# Mutating a minibinder against RPC10

The target is DNA-directed RNA polymerase III subunit RPC10 from Schizosaccharomyces pombe.

Target sequence: MQFCPTCGNHLIVAVDEEGRNAFDCRTCPYHFPISTFLYSRHEFAQKEVDDVLGGEEAFESNQQTEVTCENTKCDNNRAYFFQLQIRSADEPMSTFYRCTKCKFQWREN

Starting binder: GRLIEIYDPNGRPVLRIEMQNESDTVELLRVIRDGYRTTYHYLVNGLLIIITLTDDYYEEFIRPQ

Backbone model:
Amino acid sequence: MQFCPTCGNHLIVAVDEEGRNAFDCRTCPYHFPISTFLYSRHEFAQKEVDDVLGGEEAFESNQQTEVTCENTKCDNNRAYFFQLQIRSADEPMSTFYRCTKCKFQWREN
Amino acid sequence: GRLIEIYDPNGRPVLRIEMQNESDTVELLRVIRDGYRTTYHYLVNGLLIIITLTDDYYEEFIRPQ
């Protein structure tokens, strides 16, 4: 995902008159042909602001469910969960879990 | 669909790839799941867009075709 360096709006993928893919801005004449490899990395905002207090409080707002912890050294049956979905084609939703006891993390699907 | 949108673990939209025209194509070619990492291979109008998604970050790699 890219933002227009001029106006800061989201770029869109467009095909120019010569059939080449490009990033275009909707609100200004910025145009960037996609003619080489591109790479980017983006960190998500973290809910765990304070390891002493914030980590536990951040997960307290998440829903919990009954699921066996996948840590073989743990016998707990409750985990916080959240879901991650990409809205393109009928991609199944991924569910992420964090054990309420040992804090082990795993995913389903 | 003509839109790829990724949400972070808190449900916030963090990546949006929108196509200009209804005739544009988006195909999901492959999904690779490896631990807490999921990698999506999208073909968008002949571009290969590879998105790697974790609970902490995403990466985007685009190869022109």
């Amino acid at each position: 995902m890219q933002f227009c360096p001029t106006c800061g709006n989201h770029l869109i993928v467009a095909v120019d008159e010569e059939g080449r893919n490009a990033f275009d801005c909707r609100t200004c004449p910025y145009h960037f042909p996609i003619s080489t490899f591109l790479y980017s990395r983006h960190e998500f905002a973290q809910k765990e602001v304070d390891d002493v207090l914030g980590g536990e409080e951040a997960f307290e707002s998440n829903q919990q469910t009954e699921v066996t912890c996948e840590n073989t050294k743990c016998d707990n049956n409750r985990a916080y969960f959240f879901q991650l979905q990409i809205r393109s084609a009928d991609e199944p939703m991924s569910t992420f879990y964090r054990c309420t006891k040992c804090k082990f993390q795993w995913r389903e699907n | 669909g003509r839109l790829i949108e990724i949400y972070d673990p808190n449900g916030r939209p963090v990546l949006r790839i929108e196509m200009q025209n209804e005739s544009d194509t988006v195909e999901l070619l492959r999904v690779i799941r490896d631990g807490y990492r999921t990698t999506y291979h999208y073909l968008v109008n002949g571009l290969l867009i590879i998105i790697t998604l974790t609970d902490d970050y995403y990466e985007e790699f685009i190869r022109p075709q």

All structures and binding changes here are computed, not measured.

## P to F at position 9, I to F at position 62

Q: What do these binder mutations do to affinity?

A: They raise predicted affinity slightly, making this variant the current lead. The larger F62 keeps its packing against target F23 and L38 and also reaches Q2, while position 9 leaves target F44. The pose shifts, and neither mutation can take sole credit.

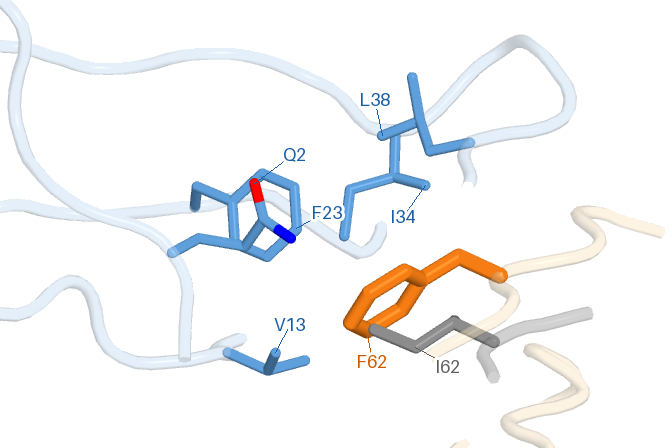
I to F at position 62, old side chain gray and new orange, with target Q2, F23 and L38 in blue. Dashes in these pictures mark polar contacts in a single prediction; the text goes by what most predictions agree on, which may be fewer bonds.

## P to V at position 13, L to W at 15, L to N at 47, D to Y at 55

Q: Could you tell me whether this set improves affinity?

A: No, predicted affinity drops sharply, and the lead stays. No reliable pose emerges. Polar asparagine may spoil L47's packing against target N21 and I34, but any of the four could be responsible.

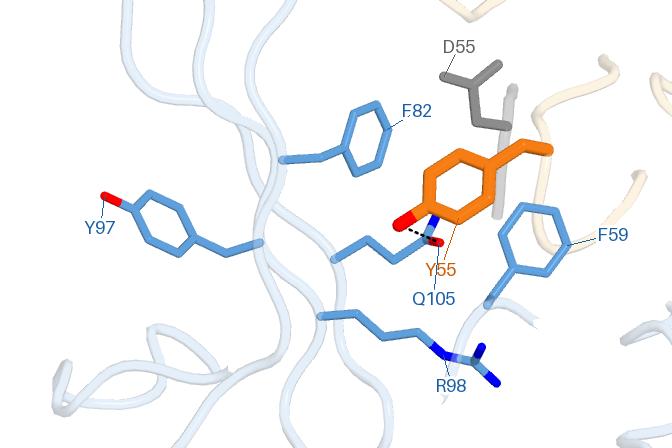
D to Y at position 55, binders overlaid, with target F59, F82 and Y97.

## D to F at position 8, E to W at 18, V to R at 31, G to K at 46

Q: Does this combination favour binding or disfavour it?

A: Neither, the prediction suggests, so it is not kept. In a shifted pose, F8 adds hydrophobic contacts with target V49 and L53. Possibly offsetting that, position 18 loses its backbone hydrogen bond to target V13, and R31 approaches the target's likewise positive R87 and R107.

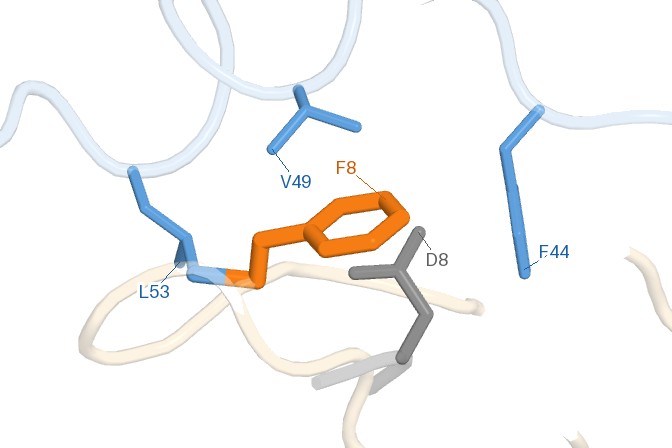
D to F at position 8, binders overlaid, with target F44, V49 and L53.

## R to Y at position 63

Q: Does tyrosine strengthen the binder's hold?

A: Yes, modelled binding strengthens, and this becomes the current lead. Both side chains rest against target F37, so local contacts do not explain the gain, though ring against ring may fit better. The pose also shifts, bringing binder residues 5 to 7 against target I86, S88 and A89.

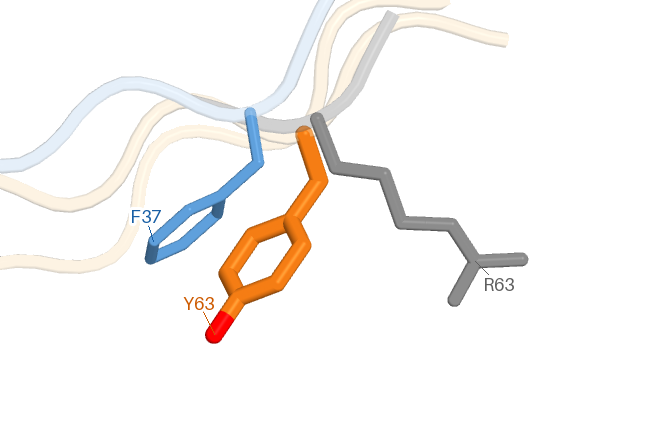
R to Y at position 63, beside target F37.

## Y to L at position 58

Q: How does leucine change binding?

A: It erodes predicted binding and is dropped. Leucine retains the backbone bond to target H42 and the contact with F44. Lacking tyrosine's ring and hydroxyl, it loses packing against target H42 and a hydrogen bond to the M1 backbone, which probably explains the decline.

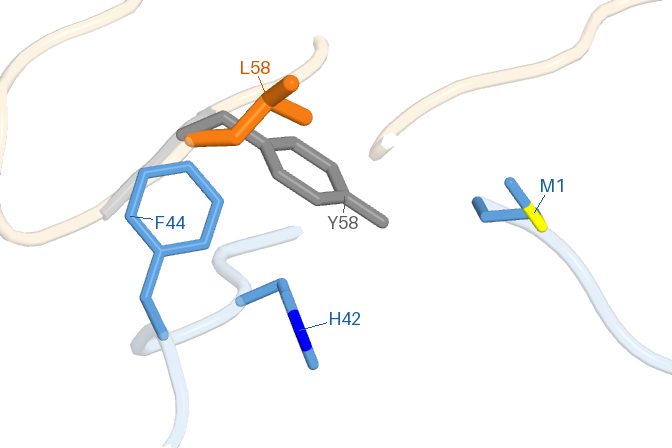
Y to L at position 58, with target M1, H42 and F44.

## E to D at position 5

Q: What does the shorter acid do to affinity?

A: It lowers computed affinity greatly, so the lead stands. Position 5 loses its backbone bond to target A89, and binder I6 and Y7 lose packing as the pose shifts. The charge is unchanged, so length or backbone preference may matter in this arrangement.

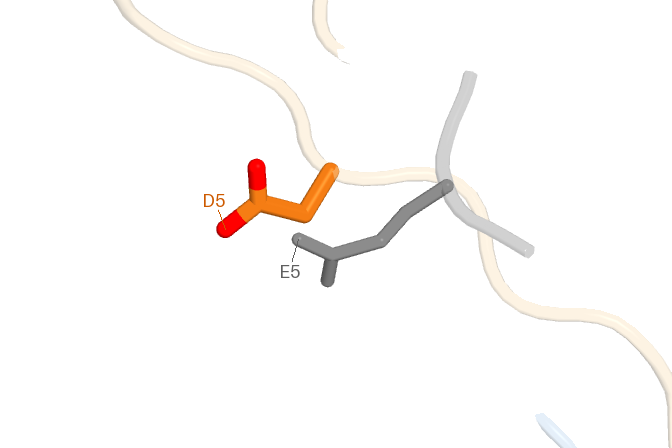
E to D at position 5, binders overlaid, with no target residue near enough to draw.

## F to W at position 9, E to L at position 60

Q: Would you say whether this pair improves affinity?

A: No, predicted affinity falls steeply, and both are discarded. W9 leaves target I86 and R107 for a largely aromatic patch including F59, Y80 and F82, in a different pose. Leucine cannot make E60's side-chain hydrogen bonds to target M1, Q2 and S40. Either change could be the costly one.

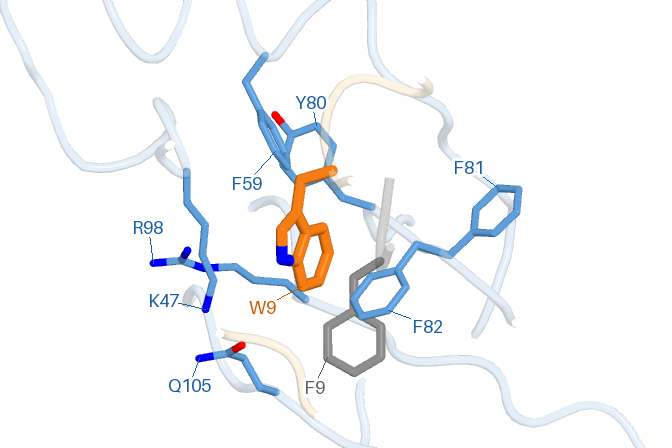
F to W at position 9, binders overlaid, with target F59, Y80, F81 and F82.

## V to I at position 14, D to W at position 56

Q: Do these mutations favour binding or disfavour it?

A: Neither, as modelled, and the lead is unchanged. I14 trades packing against target F44 for a backbone bond to M1. W56 keeps its backbone bond to target F44 and adds contact with V49, but losses along binder residues 5 to 7 may cancel any gain.

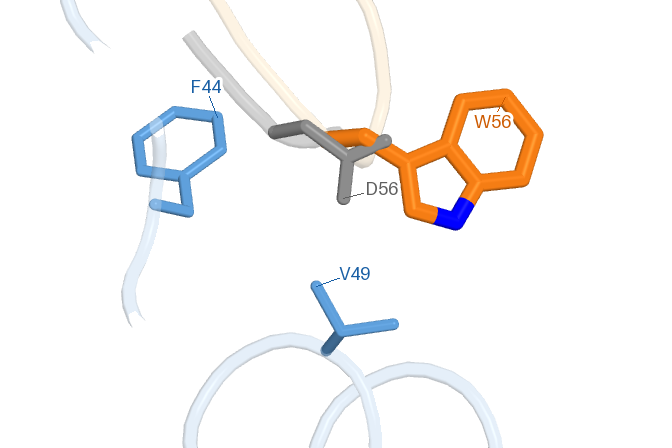
D to W at position 56, binders overlaid, with target F44 and V49.

## Y to V at position 7, Q to W at 20, D to W at 56, P to T at 64

Q: Does this set tighten the binder's grip?

A: No, predicted binding gets far weaker, and the set is dropped. The variant cannot be placed with confidence. Valine may be too small to replace Y7 against target Q85, I86 and R87, but its effect is not isolated.

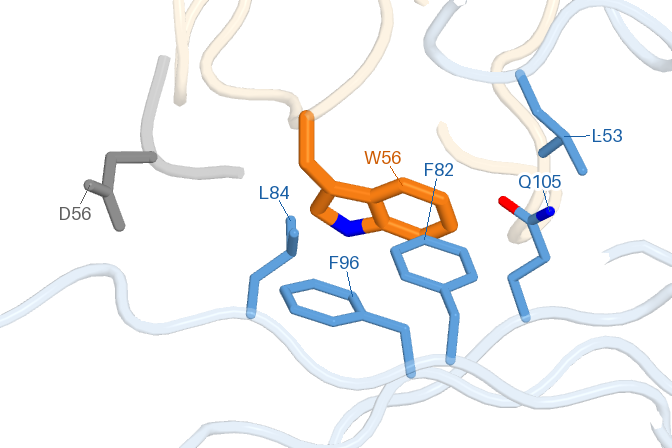
D to W at position 56, binders overlaid, with target L53, F82 and F96.

## F to I at position 62

Q: Briefly, how does restoring isoleucine change binding?

A: It leaves predicted binding about as is, and the lead retains F62. Isoleucine gives up target Q2 but keeps the F23 and L38 contacts, suggesting that either hydrophobic side chain covers this patch adequately.

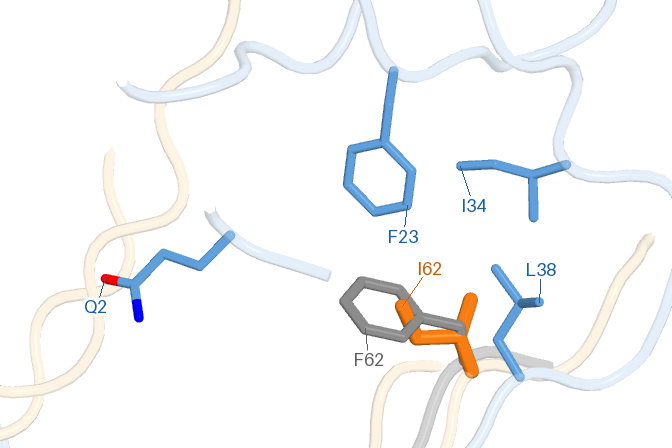
F to I at position 62, with target Q2, F23, I34 and L38.

## E to D at position 5, F to E at 9, L to M at 53, F to R at 61

Q: What do these four do to affinity?

A: They raise predicted affinity, and this variant becomes the current lead. The binder's first strand moves to the target's C-terminal end, where D5 makes a backbone bond and salt bridge with R107 and a hydrogen bond with N109. E9 gains a backbone hydrogen bond with target R98, M53 stays on target F44, and R61 on target F37 and Y39. Aspartate alone fares badly, so its value apparently depends on the accompanying mutations.

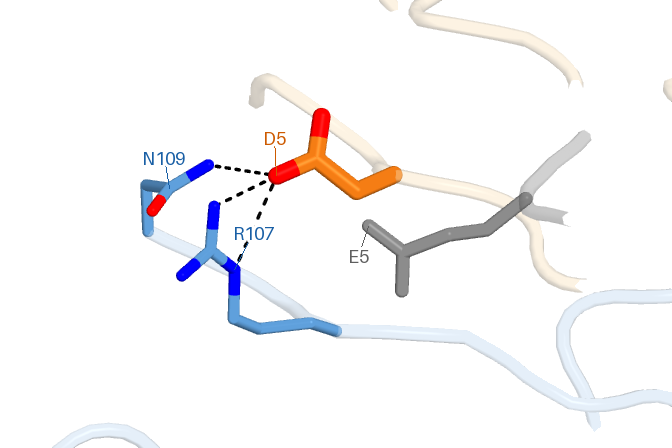
E to D at position 5, binders overlaid, with target R107 and N109.

## D to E at position 5, Q to E at 20, R to F at 61, F to I at 62

Q: May I ask whether this combination improves affinity?

A: No, computed affinity drops a long way, and the lead holds. Disturbing D5's bonds to target R107 and N109 is one possible cause, but there is no trustworthy pose to check.

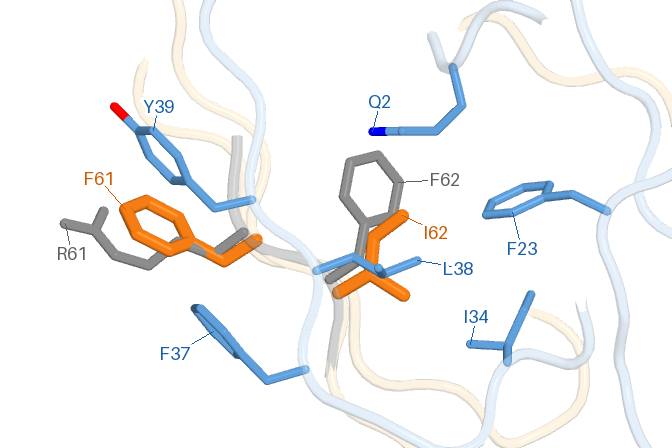
F to I at position 62 and R to F at 61, binders overlaid, with target F23, F37, L38 and Y39.

## D to E at position 5, L to I at 15, R to F at 61, F to I at 62

Q: Is binding favoured or disfavoured by this set?

A: It is strongly disfavoured in the prediction, so nothing carries forward. The pose shifts, E5 finds no lasting partner, and binder R2 loses its salt bridges to target E70 and E108. I62 also stops packing against target L38. Release of the first strand plausibly contributes.

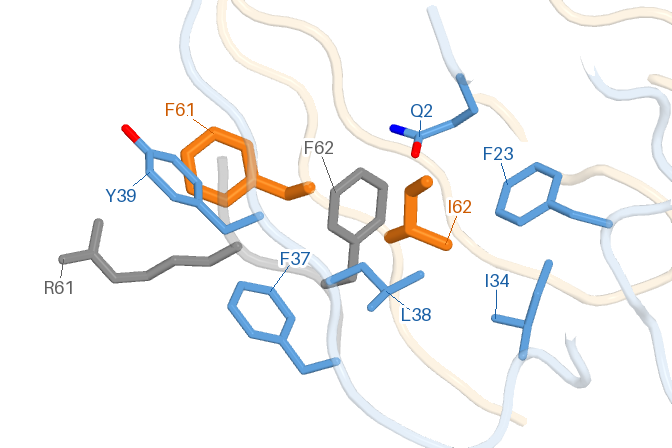
F to I at position 62 and R to F at 61, with target F23, F37, L38 and Y39.

## D to E at position 5, R to F at position 61

Q: Do these two reversions strengthen the hold?

A: No, modelled binding weakens, so D5 and R61 stay. E5 keeps its bonds to target R107 but misses N109, while F61 touches the same residues as arginine. The shorter acid may suit this pose better, though the two effects are not separated.

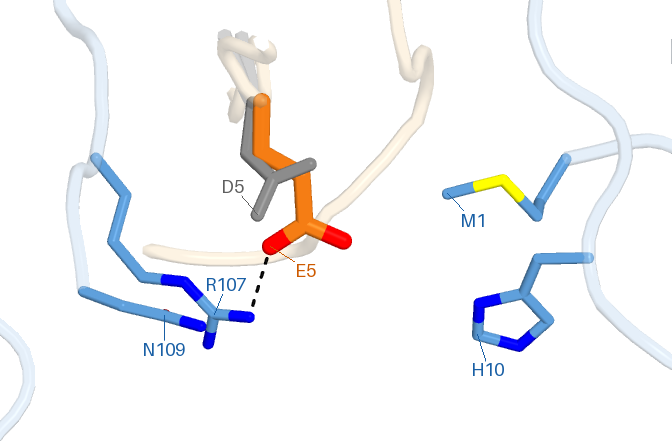
D to E at position 5, with target M1, H10, R107 and N109.

## E to W at position 27

Q: In short, how does tryptophan change binding?

A: It erodes predicted binding severely and is rejected. E27 lies against the target's positive K73, whereas W27 settles among target F82, Y97, R98 and Q105. The bulky ring seems to draw the binder into a poorer pose, without binder R2's salt bridges.

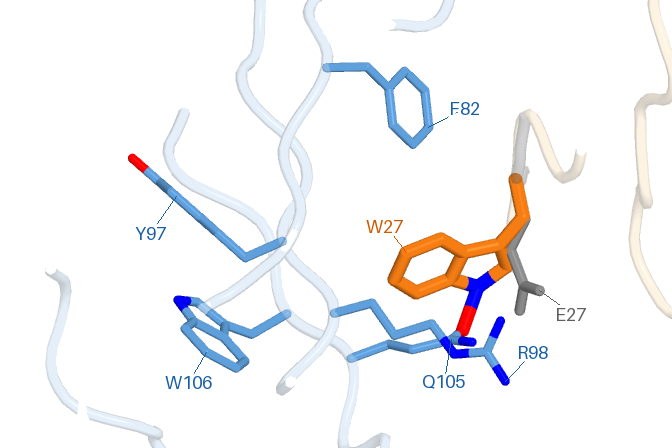
E to W at position 27, binders overlaid, with target F82, Y97, R98 and Q105.

## R to H at position 2

Q: What does histidine do to affinity?

A: It leaves predicted affinity roughly unchanged, and R2 stays. Mostly neutral histidine loses the salt bridges to target E70 and E108, so these appear dispensable. New contacts in the shifted pose, such as binder D8 against target F44, may compensate.

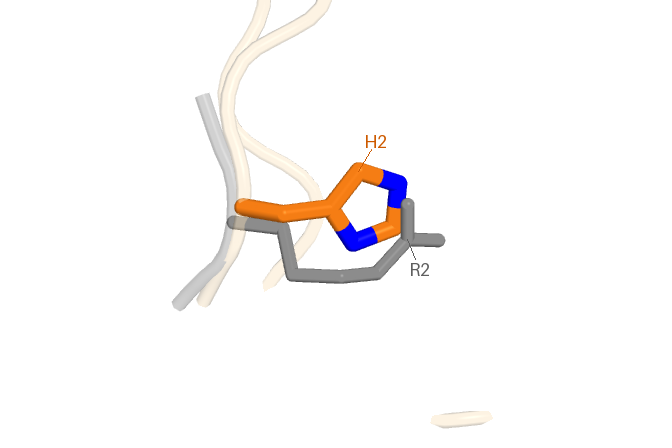
R to H at position 2, binders overlaid, with no target residue near enough to draw.

## The resulting design

The best design overall is: GRLIDIYDENGRPVLRIEMQNESDTVELLRVIRDGYRTTYHYLVNGLLIIITMTDDYYEERFYPQ

It differs from the start by carrying D5, E9, M53, R61, F62 and Y63. Its predicted binding is far better, with moderate confidence in the interface.

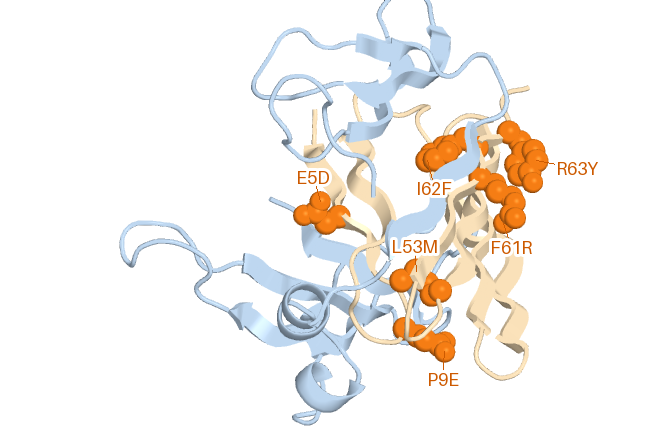
The whole complex, target pale blue and binder pale orange, with side chains that differ from the start as orange spheres.

## What this target wants

The predictions favour backbone pairing between binder residues 56 to 62 and target L38 to F44. Along this stretch they prefer tyrosine to leucine at 58, accept hydrophobic phenylalanine or isoleucine at 62, and prefer tyrosine to arginine at 63, beside target F37. A hydrogen-bonding glutamate at 60 looks worth keeping, though it is never changed alone.

They also favour a second pairing, with target Q105 to N109, where binder Y7 supplies aromatic packing and D5 a short acid facing target R107. That aspartate is favoured in company with E9, M53 and R61.

The predictions argue against introducing D5 alone, reverting positions 5 and 61 together, or placing tryptophan at 27. Extra contacts from a bulky side chain need not help when the rest of the binder has to move to make them.